Client: The target is phosphatidylinositol 4-kinase gamma 6 (PI4KG6) from Arabidopsis thaliana.

Target sequence: GVEPIPVNGGLGGAYYFRDEKGQSVAIVKPTDEEPFAPNNPKGFVGKALGQPGLKPSVRVGETGFREVAAYLLDYDHFANVPPTALVKITHSVFNVNDGMDGNKSREKKKLVSSKIASFQKFVPHDFDASDHGTSSFPVASVHRIGILDIRILNTDRHGGNLLVKKLDDGGVGRFGQVELIPIDHGLCLPETLEDPYFEWIHWPQASIPFSEEELDYIQSLDPVKDCEMLRRELPMIREACLRVLVLCTVFLKEAAVFGLCLAEIGEMMTREFRAGEEEPSELEMLCIEAKRLTTEQDVLSP

Starting nanobody sequence: EVQLVESGGGLVQPGGSLTLSCAASGFTVSEDYLAWYRQAPGKKRELVAGIYSGGSTVYMDSVKGRFTISRDNAKNSVYLQMNSLRAEDTAVYYCAAGYSWQSLYEEGFDYWGQGTLVTVSS

The two are predicted to dock like this:
């Protein structure tokens, strides 16, 4: 086969794997090459696997299973997350920094051990959303991606993480149809409620009410079954991550029944700054009050 | 400073049972990854059982159904219940702990106990 090509962008190790014609078919991200991980190829080292990472609530070496979780939670490909799996793969292109064992022979450096990595299908695209006007984005696509982002408390949904593919049907004029493909889910499912980042909050599509189809999808979600599936498929996932998933899914279901649109739900999950200080989100405040009431019930009621 | 102290090893007849304990200090058992390894004379150290932070367990094939890994968060301890012991289970058993889920796949645990000897003979 053709040699994989390292990706130049980003803070971690990533590689395009290609077919015989040199076309990318997958993007592979080794977990020990994440920012701050020991084998990071771009100089962002200094932490061990399992220590707090770029986001304190997402530990070094743990973005790979989060990528897979986002795909597994995307039932019926509703949000259009590309197929993603956690794989064990051996390749000499993968980076190994000095200081492993005491044997530094050149031959030993060429004999790479297996690495665990996320393996995601490469999706051909024309732009990302940071390079494209947002007015042409289909309402349903924005809604479906937003529903997923809410469920997983995505802390990193910026325009660079939304791929845009032009649909080839004779697009004349300014508003050709596009397909959106959400990627880079490694900073979802934090271990605690945290300030999410949902760029779509400011997009006009997010202020449009959910369709009946979208409401039916939301009401069909079952966070208990989500957790059972994730424990089975990703046994390394931490229970703290699953508690966040349950909380955000229940919140989404209740907010949608109440009639809130995507933007309103996202705003309730987002922290605000007042007088230079970060304040808990409305969702965080609801959780604090619910916990207090449960504790008072246990004390006052036998 | 992280310390792992194993206990419970000893001499036992085939078919017997033992419970190994590993008391942890400086490390929170409930939040991270733990395993039992063993090393028989002249053999490589091998994973016997592991427990992920979420409570999911893994076992080597030859011990499935006979051994059980568990943890007690209140005592900050992990256990290996060994039933139906066989001569081939004779080994030094080590408790291992780490902050990374990958430790269970790659033997990359950060902390190791000193080991406790289990001898199975008639």
């Amino acid at each position: 086969g053709v040699e994989p090509i390292p990706v130049n962008g980003g803070l971690g190790g990533a590689y395009y794997f290609r077919d015989e014609k040199g076309q990318s078919v997958a993007i592979v991200k080794p977990t020990d090459e994440e920012p701050f991980a020991p084998n990071n190829p771009k100089g962002f080292v200094g932490k061990a696997l399992g220590q707090p990472g770029l986001k304190p609530s997402v530990r070094v070496g743990e973005t790979g299973f989060r990528e897979v979780a986002a795909y597994l939670l995307d039932y019926d490909h509703f949000a259009n997350v590309p197929p993603t799996a956690l794989v064990k793969i051996t390749h000499s292109v993968f980076n190994v920094n000095d200081g492993m064992d005491g044997n530094k022979s050149r031959e030993k450096k060429k004999l790479v051990s297996s690495k665990i990595a996320s393996f995601q299908k490469f999706v051909p695209h024309d732009f990302d959303a940071s390079d494209h006007g947002t007015s042409s984005f289909p309402v349903a696509s924005v809604h479906r991606i937003g529903i997923l982002d809410i469920r997983i408390l995505n802390t990193d949904r910026h325009g660079g993480n939304l791929l845009v593919k032009k649909l080839d049907d004779g697009g004349v004029g300014r508003f050709g149809q596009v397909e959106l493909i959400p990627i880079d889910h490694g900073l979802c499912l934090p271990e605690t409620l945290e300030d999410p980042y949902f760029e779509w909050i400011h997009w006009p599509q997010a202020s449009i009410p959910f369709s009946e189809e979208e409401l039916d999808y939301i009401q069909s979600l079952d966070p208990v079954k989500d957790c059972e599936m994730l424990r089975r498929e990703l046994p390394m996932i931490r229970e703290a991550c699953l508690r966040v998933l349950v909380l955000c899914t229940v919140f989404l279901k209740e907010a949608a029944v109440f009639g809130l649109c995507l933007a309103e739900i996202g705003e309730m999950m987002t922290r605000e700054f007042r007088a230079g200080e970060e304040e808990p989100s409305e969702l965080e405040m609801l959780c604090i009050e619910a916990k207090r009431l449960t504790t008072e019930q246990d004390v006052l009621s036998p | 400073e992280v310390q792992l102290v194993e206990s419970g090893g000893g001499l036992v007849q085939p078919g017997g049972s033992l419970t190994l304990s590993c008391a942890a200090s400086g490390f929170t058992v409930s939040e991270d990854y733990l395993a039992w390894y063993r090393q028989a004379p002249g053999k490589k150290r091998e994973l016997v059982a592991g427990i992920y932070s979420g409570g999911s367990t893994v076992y080597m094939d030859s011990v499935k159904g006979r051994f059980t890994i568990s943890r007690d968060n209140a005592k900050n301890s992990v256990y290996l219940q060994m039933n139906s012991l066989r001569a081939e289970d004779t080994a030094v058993y080590y408790c291992a702990a780490g902050y990374s889920w990958q430790s269970l796949y790659e033997e990359g645990f950060d902390y190791w106990g000193q080991g406790t000897l289990v001898t199975v003979s008639s």

Consultant: Every structure and every effect on binding discussed here is computed rather than measured.

Client: Numbering each chain sequentially, is the binder mutant with G98->P and Q102->D neutral as far as binding goes?

Consultant: Yes, it is predicted to be neutral. Both substitutions lie in CDR3, and the binder cannot be placed reliably on the target with or without them. The starting design remains the parent, the best so far on which each mutant is built.

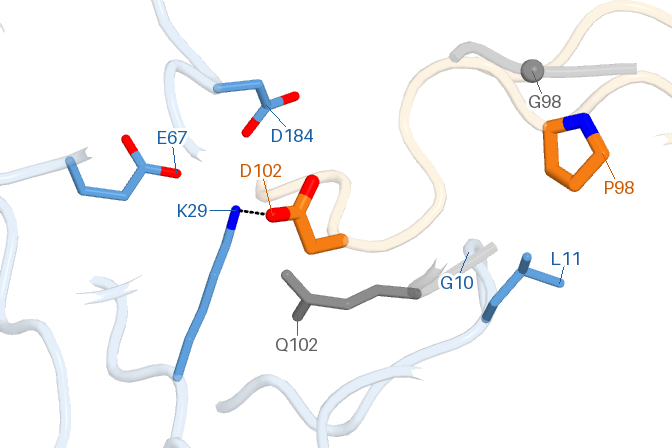
Binder Q102->D and G98->P near target L11, K29 and D184, with the old binder overlaid on the new pose, old side chains gray, new ones orange and target residues blue. The close-ups each come from a single predicted structure, whose polar contacts are dashed; a bond that most other predictions lack is treated as absent in the text.

Client: Does W101->L make this binder stickier to the target?

Consultant: No, predicted binding is equally poor. Trading this CDR3 ring for a smaller aliphatic side chain still gives no dependable pose, so the parent stays.

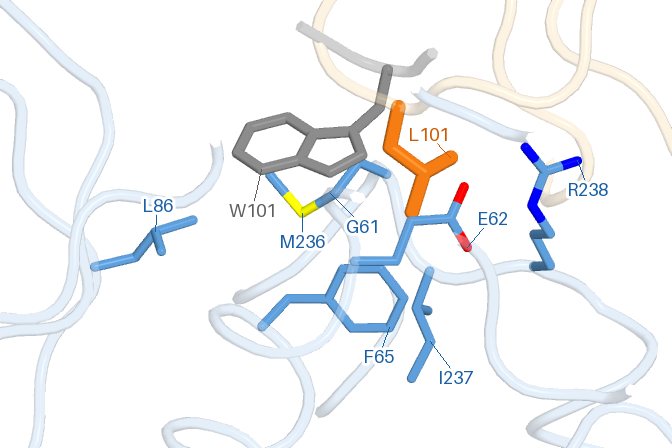
Binder W101->L with target F65, L86 and M236.

Client: With V29->F, Q102->T and E107->Q, does the binder become less sticky?

Consultant: No, it is expected to bind just as poorly. A larger hydrophobe in CDR1 and two polar replacements in CDR3 leave its position unresolved, and none is kept.

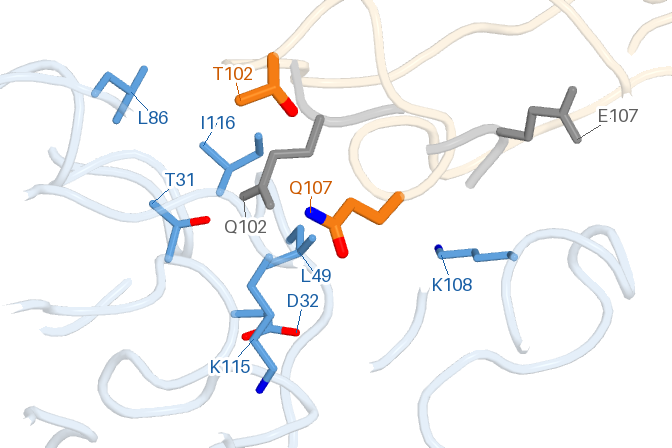
Binder Q102->T and E107->Q with target T31, K115 and I116.

Client: Is S100->T with Q102->D a neutral change?

Consultant: Yes, neutral in the prediction. Adding a methyl group and a negative charge to CDR3 yields no trustworthy contacts, and the parent is unchanged.

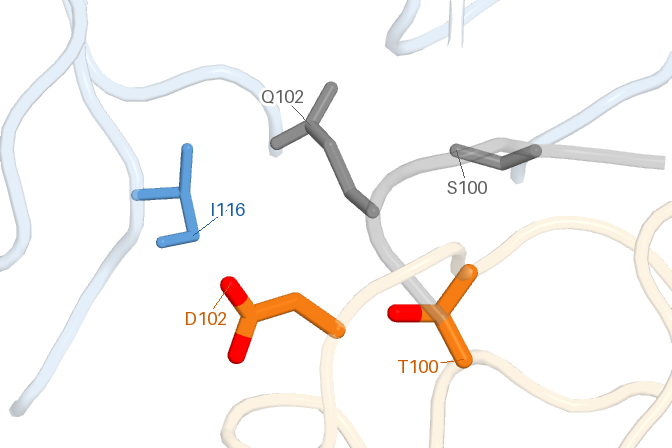
Binder Q102->D and S100->T near target I116, with the old binder overlaid on the new pose.

Client: Does E31->D with Q102->D make it stickier?

Consultant: No, modelled binding is as poor as before. Shortening the CDR1 acid alongside the CDR3 aspartate leaves the pose uncertain, so both are dropped.

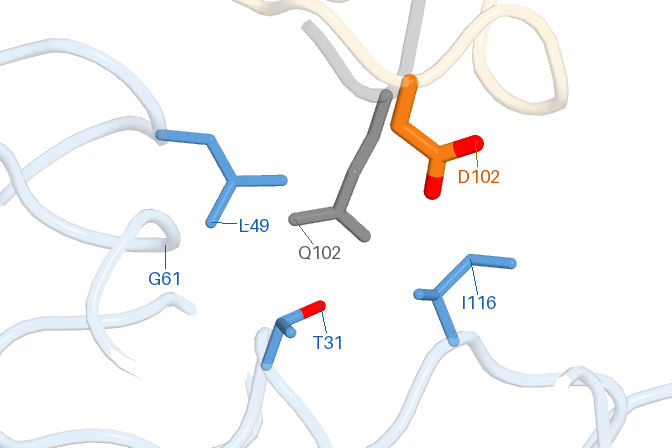
Binder Q102->D with target T31, L49 and I116.

Client: With Q102->E alone, does the binder become less sticky?

Consultant: No, it is predicted to become stickier. A credible pose emerges, in which binder E102 hydrogen-bonds to target T31 and rests against target I116. Glutamate keeps glutamine's length, and its carboxylate may be a better hydrogen-bond acceptor for that threonine. This mutant becomes the parent.

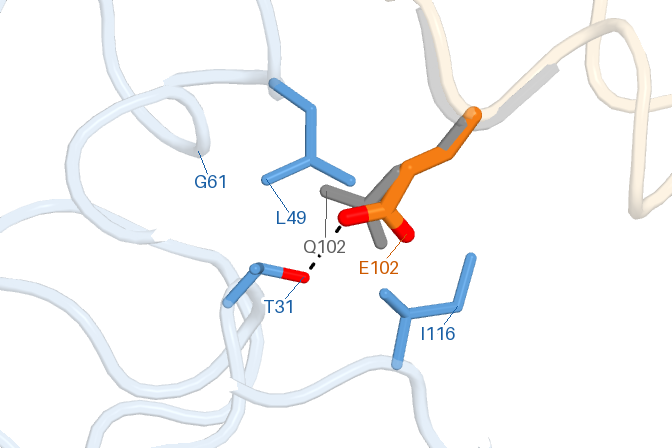
Binder Q102->E with target T31, L49 and I116.

Client: Is A97->R with E102->D neutral for binding?

Consultant: No, it is predicted to be detrimental. In the parent's CDR3, A97 makes no lasting contact, while E102 touches target T31 and I116. The mutant loses its reliable pose. Aspartate may suit that spot poorly, or arginine may crowd the loop's base, but the effects cannot be separated. The parent stays.

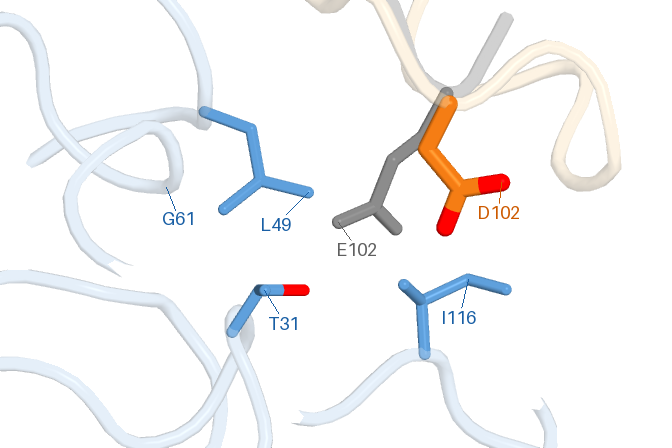
Binder E102->D with target T31, G61 and I116.

Client: Does S56->W make the binder stickier?

Consultant: No, less sticky, by the prediction. S56 in CDR2 lies against target P235, and with tryptophan the binder has no convincing placement. The large indole probably does not fit there, so serine is retained.

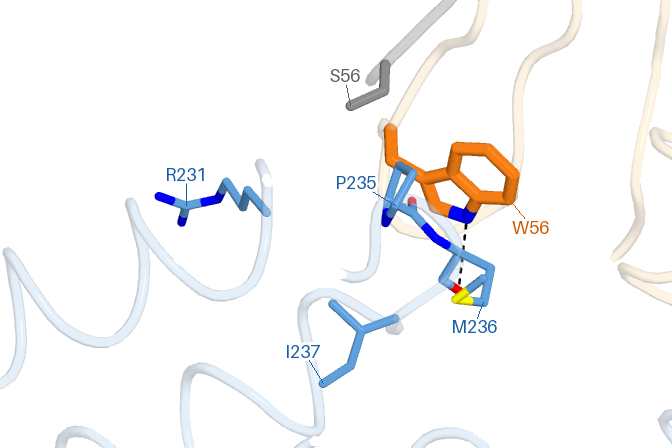
Binder S56->W with target R231, P235 and M236.

Client: With S53->D, G54->S and E102->D, does it become less sticky?

Consultant: Yes, it is expected to be less sticky. In the parent's CDR2, S53 grazes target M236, I237 and R238, and G54 grazes target I237 and E239. The mutant's pose is uncertain. Added charge and bulk may be unwelcome beside that loop, though shortening binder E102 could also be responsible. None is kept.

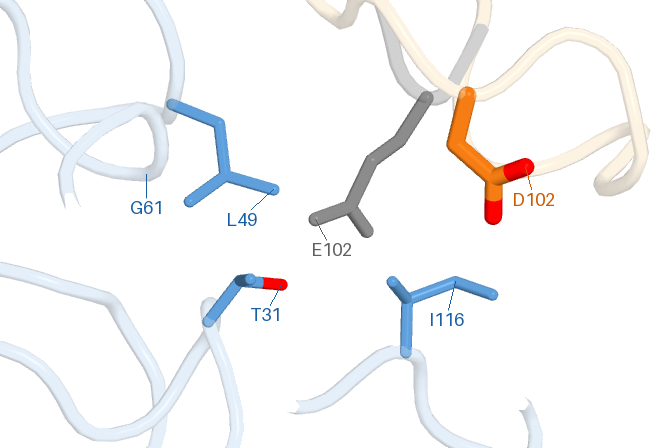
Binder E102->D with target T31, L49 and I116.

Client: Is E102->T a neutral change?

Consultant: No, it is computed to be beneficial. Binder T102 gives up the hydrogen bond to target T31 and packs against both T31 and I116. A compact, uncharged side chain with a methyl group seems to suit this partly nonpolar patch. Threonine did not rescue the earlier triple mutant, so context apparently matters. T102 is carried forward.

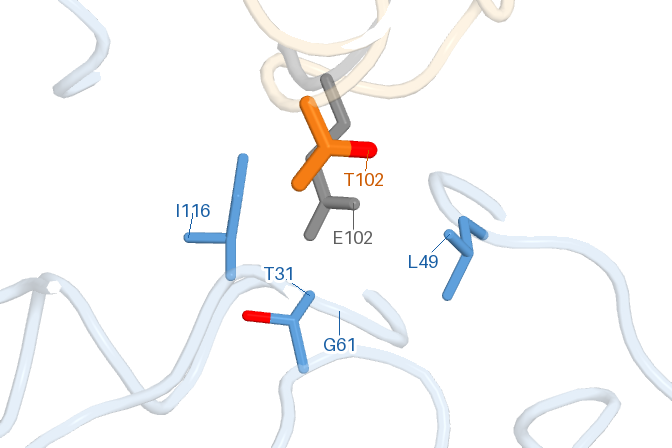
Binder E102->T with target T31, G61 and I116.

Client: Do L104->F and E106->Y make the binder stickier?

Consultant: Yes, stickier in the prediction. In CDR3, E106 only leans on target I116. Y106 packs against target K115 and I116 and hydrogen-bonds to target T31 and the I116 backbone. Binder position 104 has no stable contact either way. Tyrosine's broad ring and hydroxyl plausibly explain the gain, although its effect is not isolated. Both substitutions enter the parent.

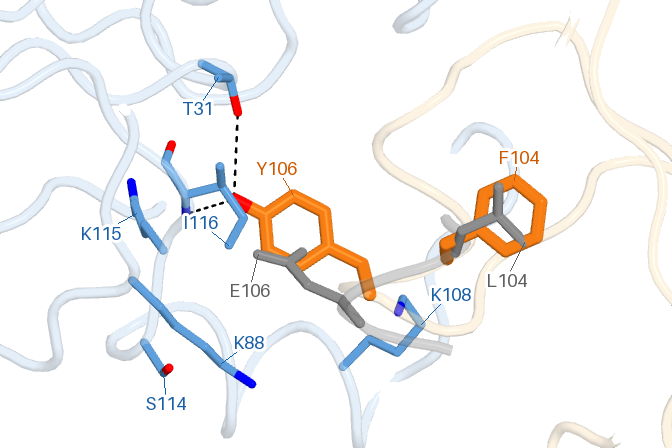
Binder E106->Y and L104->F with target T31, K115 and I116.

Client: With V58->T, M60->A and F104->L, does the binder become less sticky?

Consultant: Yes, predicted binding weakens. These positions, in CDR2, the framework and CDR3 respectively, have no persistent target contact before or after. Binder Y106 does lose its hydrogen bond to target T31, suggesting an indirect effect on loop shape. The parent stays.

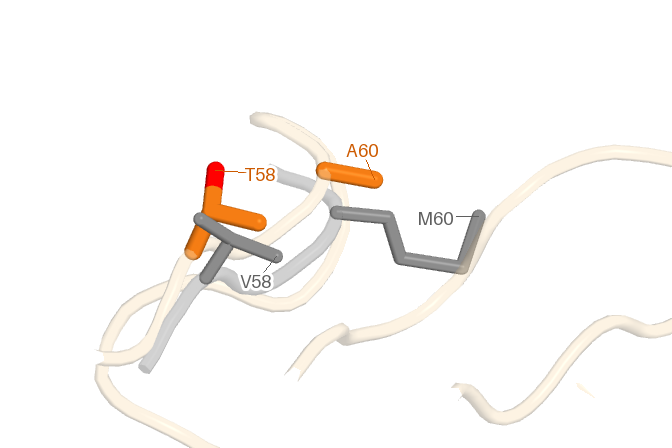
Binder V58->T and M60->A, with no target residue close enough to draw.

Client: Is E31->D with M60->A neutral?

Consultant: Yes, about neutral as modelled. Binder residue 31 hydrogen-bonds to target R238 through its own backbone, which either acid can do, and position 60 stays out of contact. Binder Y99 loses its packing against target G50 at no evident net cost. The pair is not adopted.

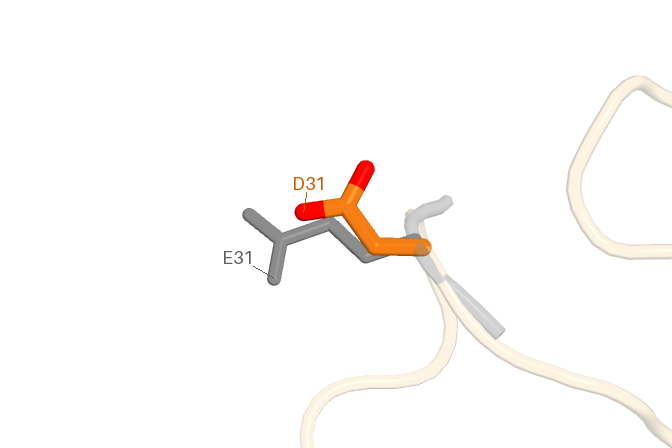
Binder E31->D, with no target residue close enough to draw.

Client: Do E31->D, D32->N, V58->I and M60->A together make it stickier?

Consultant: Yes, it is predicted to be stickier. In CDR1, D32 forms salt bridges with target R59 and R238, whereas N32 hydrogen-bonds to R59. Binder residue 31 exchanges its backbone bond to target R238 for packing against R238 and E239 and hydrogen bonds to the backbone of target E239 and A240. Binder positions 58 and 60 make no steady contact.

Salt bridges, then, can be given up in a better design. Since E31->D with M60->A is neutral, N32 may let CDR1 settle differently, but I58 or the combination could matter too. All four join the parent.

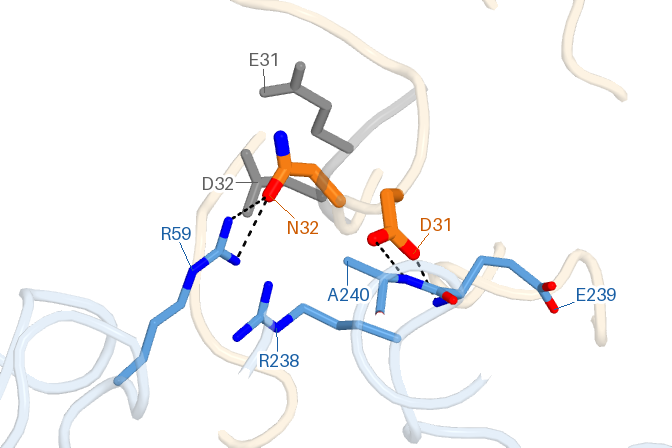
Binder E31->D and D32->N with target R59, R238, E239 and A240.

Client: With Y106->Q, does the binder become less sticky?

Consultant: Yes, far less sticky in the prediction. In this parent, Y106 lies against target L49 and K115 and hydrogen-bonds to the target I116 backbone. Glutamine only bonds to the backbone of target S114. Elsewhere, binder Y33 loses its hold on target M236, and binder Y99 leaves target G50.

New salt bridges from binder D31 to target R59 and R238, and a hydrogen bond from binder Y33 to target E62, do not compensate. The aromatic ring probably helps seat the whole interface, and Y106 stays.

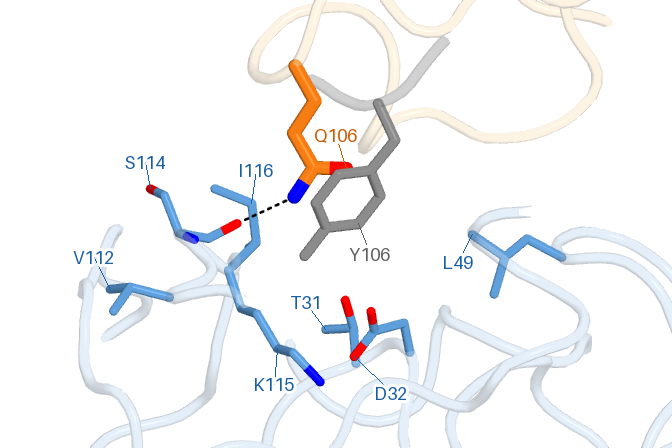
Binder Y106->Q with target L49, S114, K115 and I116.

Client: Is the mutant with T28->E, I58->R and A97->V neutral?

Consultant: No, it is predicted to be strongly detrimental. None of these positions, one in each CDR, touches the target consistently in either design. Yet binder W101 loses its packing against target T31 and its bond to the target G61 backbone. Binder S100 and W101 now meet target E62, and the backbone of binder Y105 bonds to target K108. CDR3 appears to shift unfavorably, though no single substitution can be blamed. The parent stays.

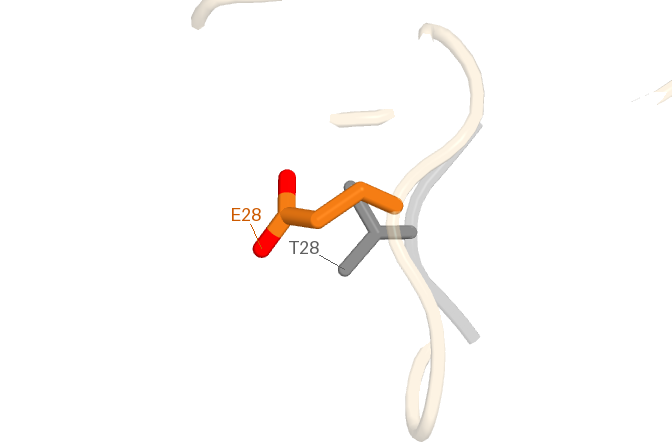
Binder T28->E, with no target residue close enough to draw.

Client: Do I58->V and S103->T make the binder stickier?

Consultant: No, it is expected to be less sticky. Neither the CDR2 site nor the CDR3 site engages the target steadily, before or after. Salt bridges even appear from binder D31 to target R238 and from binder E107 to target K109, so the contacts do not explain the decline. Both substitutions are dropped.

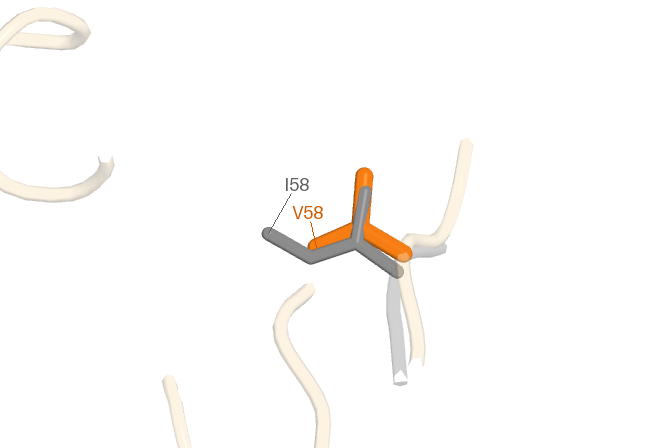
Binder I58->V, with no target residue close enough to draw.

Client: With I58->V and G108->S, does it become less sticky?

Consultant: No, it is modelled as about equally sticky. Position 108 in CDR3, like 58, has no lasting contact in either form. Binder W101 and T102 gain packing against target E62 and T31 respectively, while binder Y99 loses target G50. These shifts may offset each other, and the parent is retained.

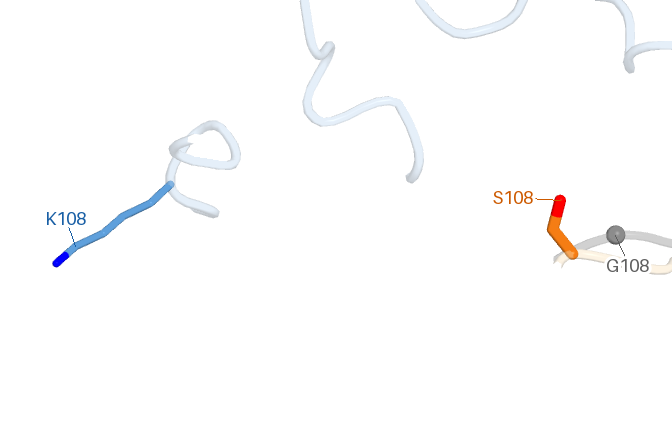
Binder G108->S with target K108.

Client: Are D31->T, G54->N and Y99->D neutral together?

Consultant: No, they are computed to be detrimental. Binder residue 31 loses its packing and its bonds to the backbone of target E239 and A240, leaving a bond from its own backbone to target R238. In CDR3, D99 still touches target G50 but trades tyrosine's contacts with target R59 for a backbone bond to R238. Binder Y33 also stops packing against target M236.

Binder N54 goes beyond glycine's light touch, bonding to the backbone of target P235 and I237 and resting against E239. The losses presumably outweigh that gain and the new packing of binder W101 and Y106 against target E62 and D32 respectively. None is kept.

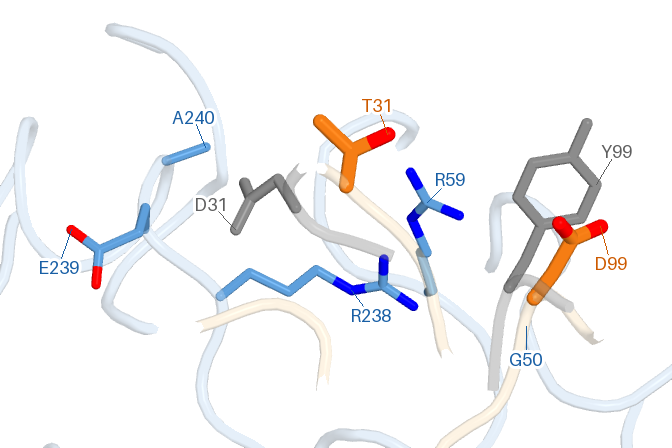
Binder Y99->D and D31->T with target G50, R59, R238 and E239.

Client: Which design is best overall?

Consultant: The parent carrying E31->D, D32->N, V58->I, M60->A, Q102->T, L104->F and E106->Y. It is predicted to bind far better than the start, with moderate confidence in the modelled interface.

Its sequence: EVQLVESGGGLVQPGGSLTLSCAASGFTVSDNYLAWYRQAPGKKRELVAGIYSGGSTIYADSVKGRFTISRDNAKNSVYLQMNSLRAEDTAVYYCAAGYSWTSFYYEGFDYWGQGTLVTVSS

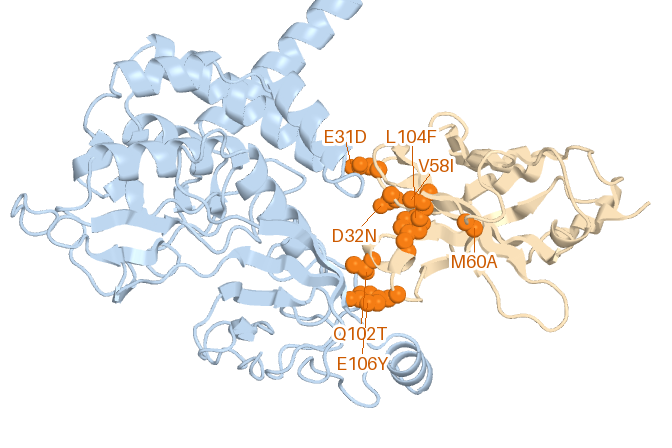
The whole final complex, with the target pale blue, the binder pale orange and side chains that differ from the start as orange spheres.

Client: What does this target want from a binder?

Consultant: The predictions favor an aromatic CDR3. Tyrosine at 106, against target L49, K115 and I116, and compact, uncharged threonine at 102 have the most direct support. Binder W101 sits among target T31, F65, L86, I116 and M236, binder Y99 covers target G50 and R59, and binder Y105 meets target I116, though the case for these rests mainly on contacts.

Along target P235 to A240, the predictions favor hydrogen bonds to the backbone from short polar side chains, binder D31 and S53, with ring packing from binder Y33 and Y52. Neutral N32 on the binder appears sufficient beside target R59.

They disfavor losing the ring at binder position 106 or adding a bulky one at 56, and no mutant with aspartate at 102 improves on its parent. Extra salt bridges do not guarantee better predicted binding, and substitutions away from the contact surface can still weaken it.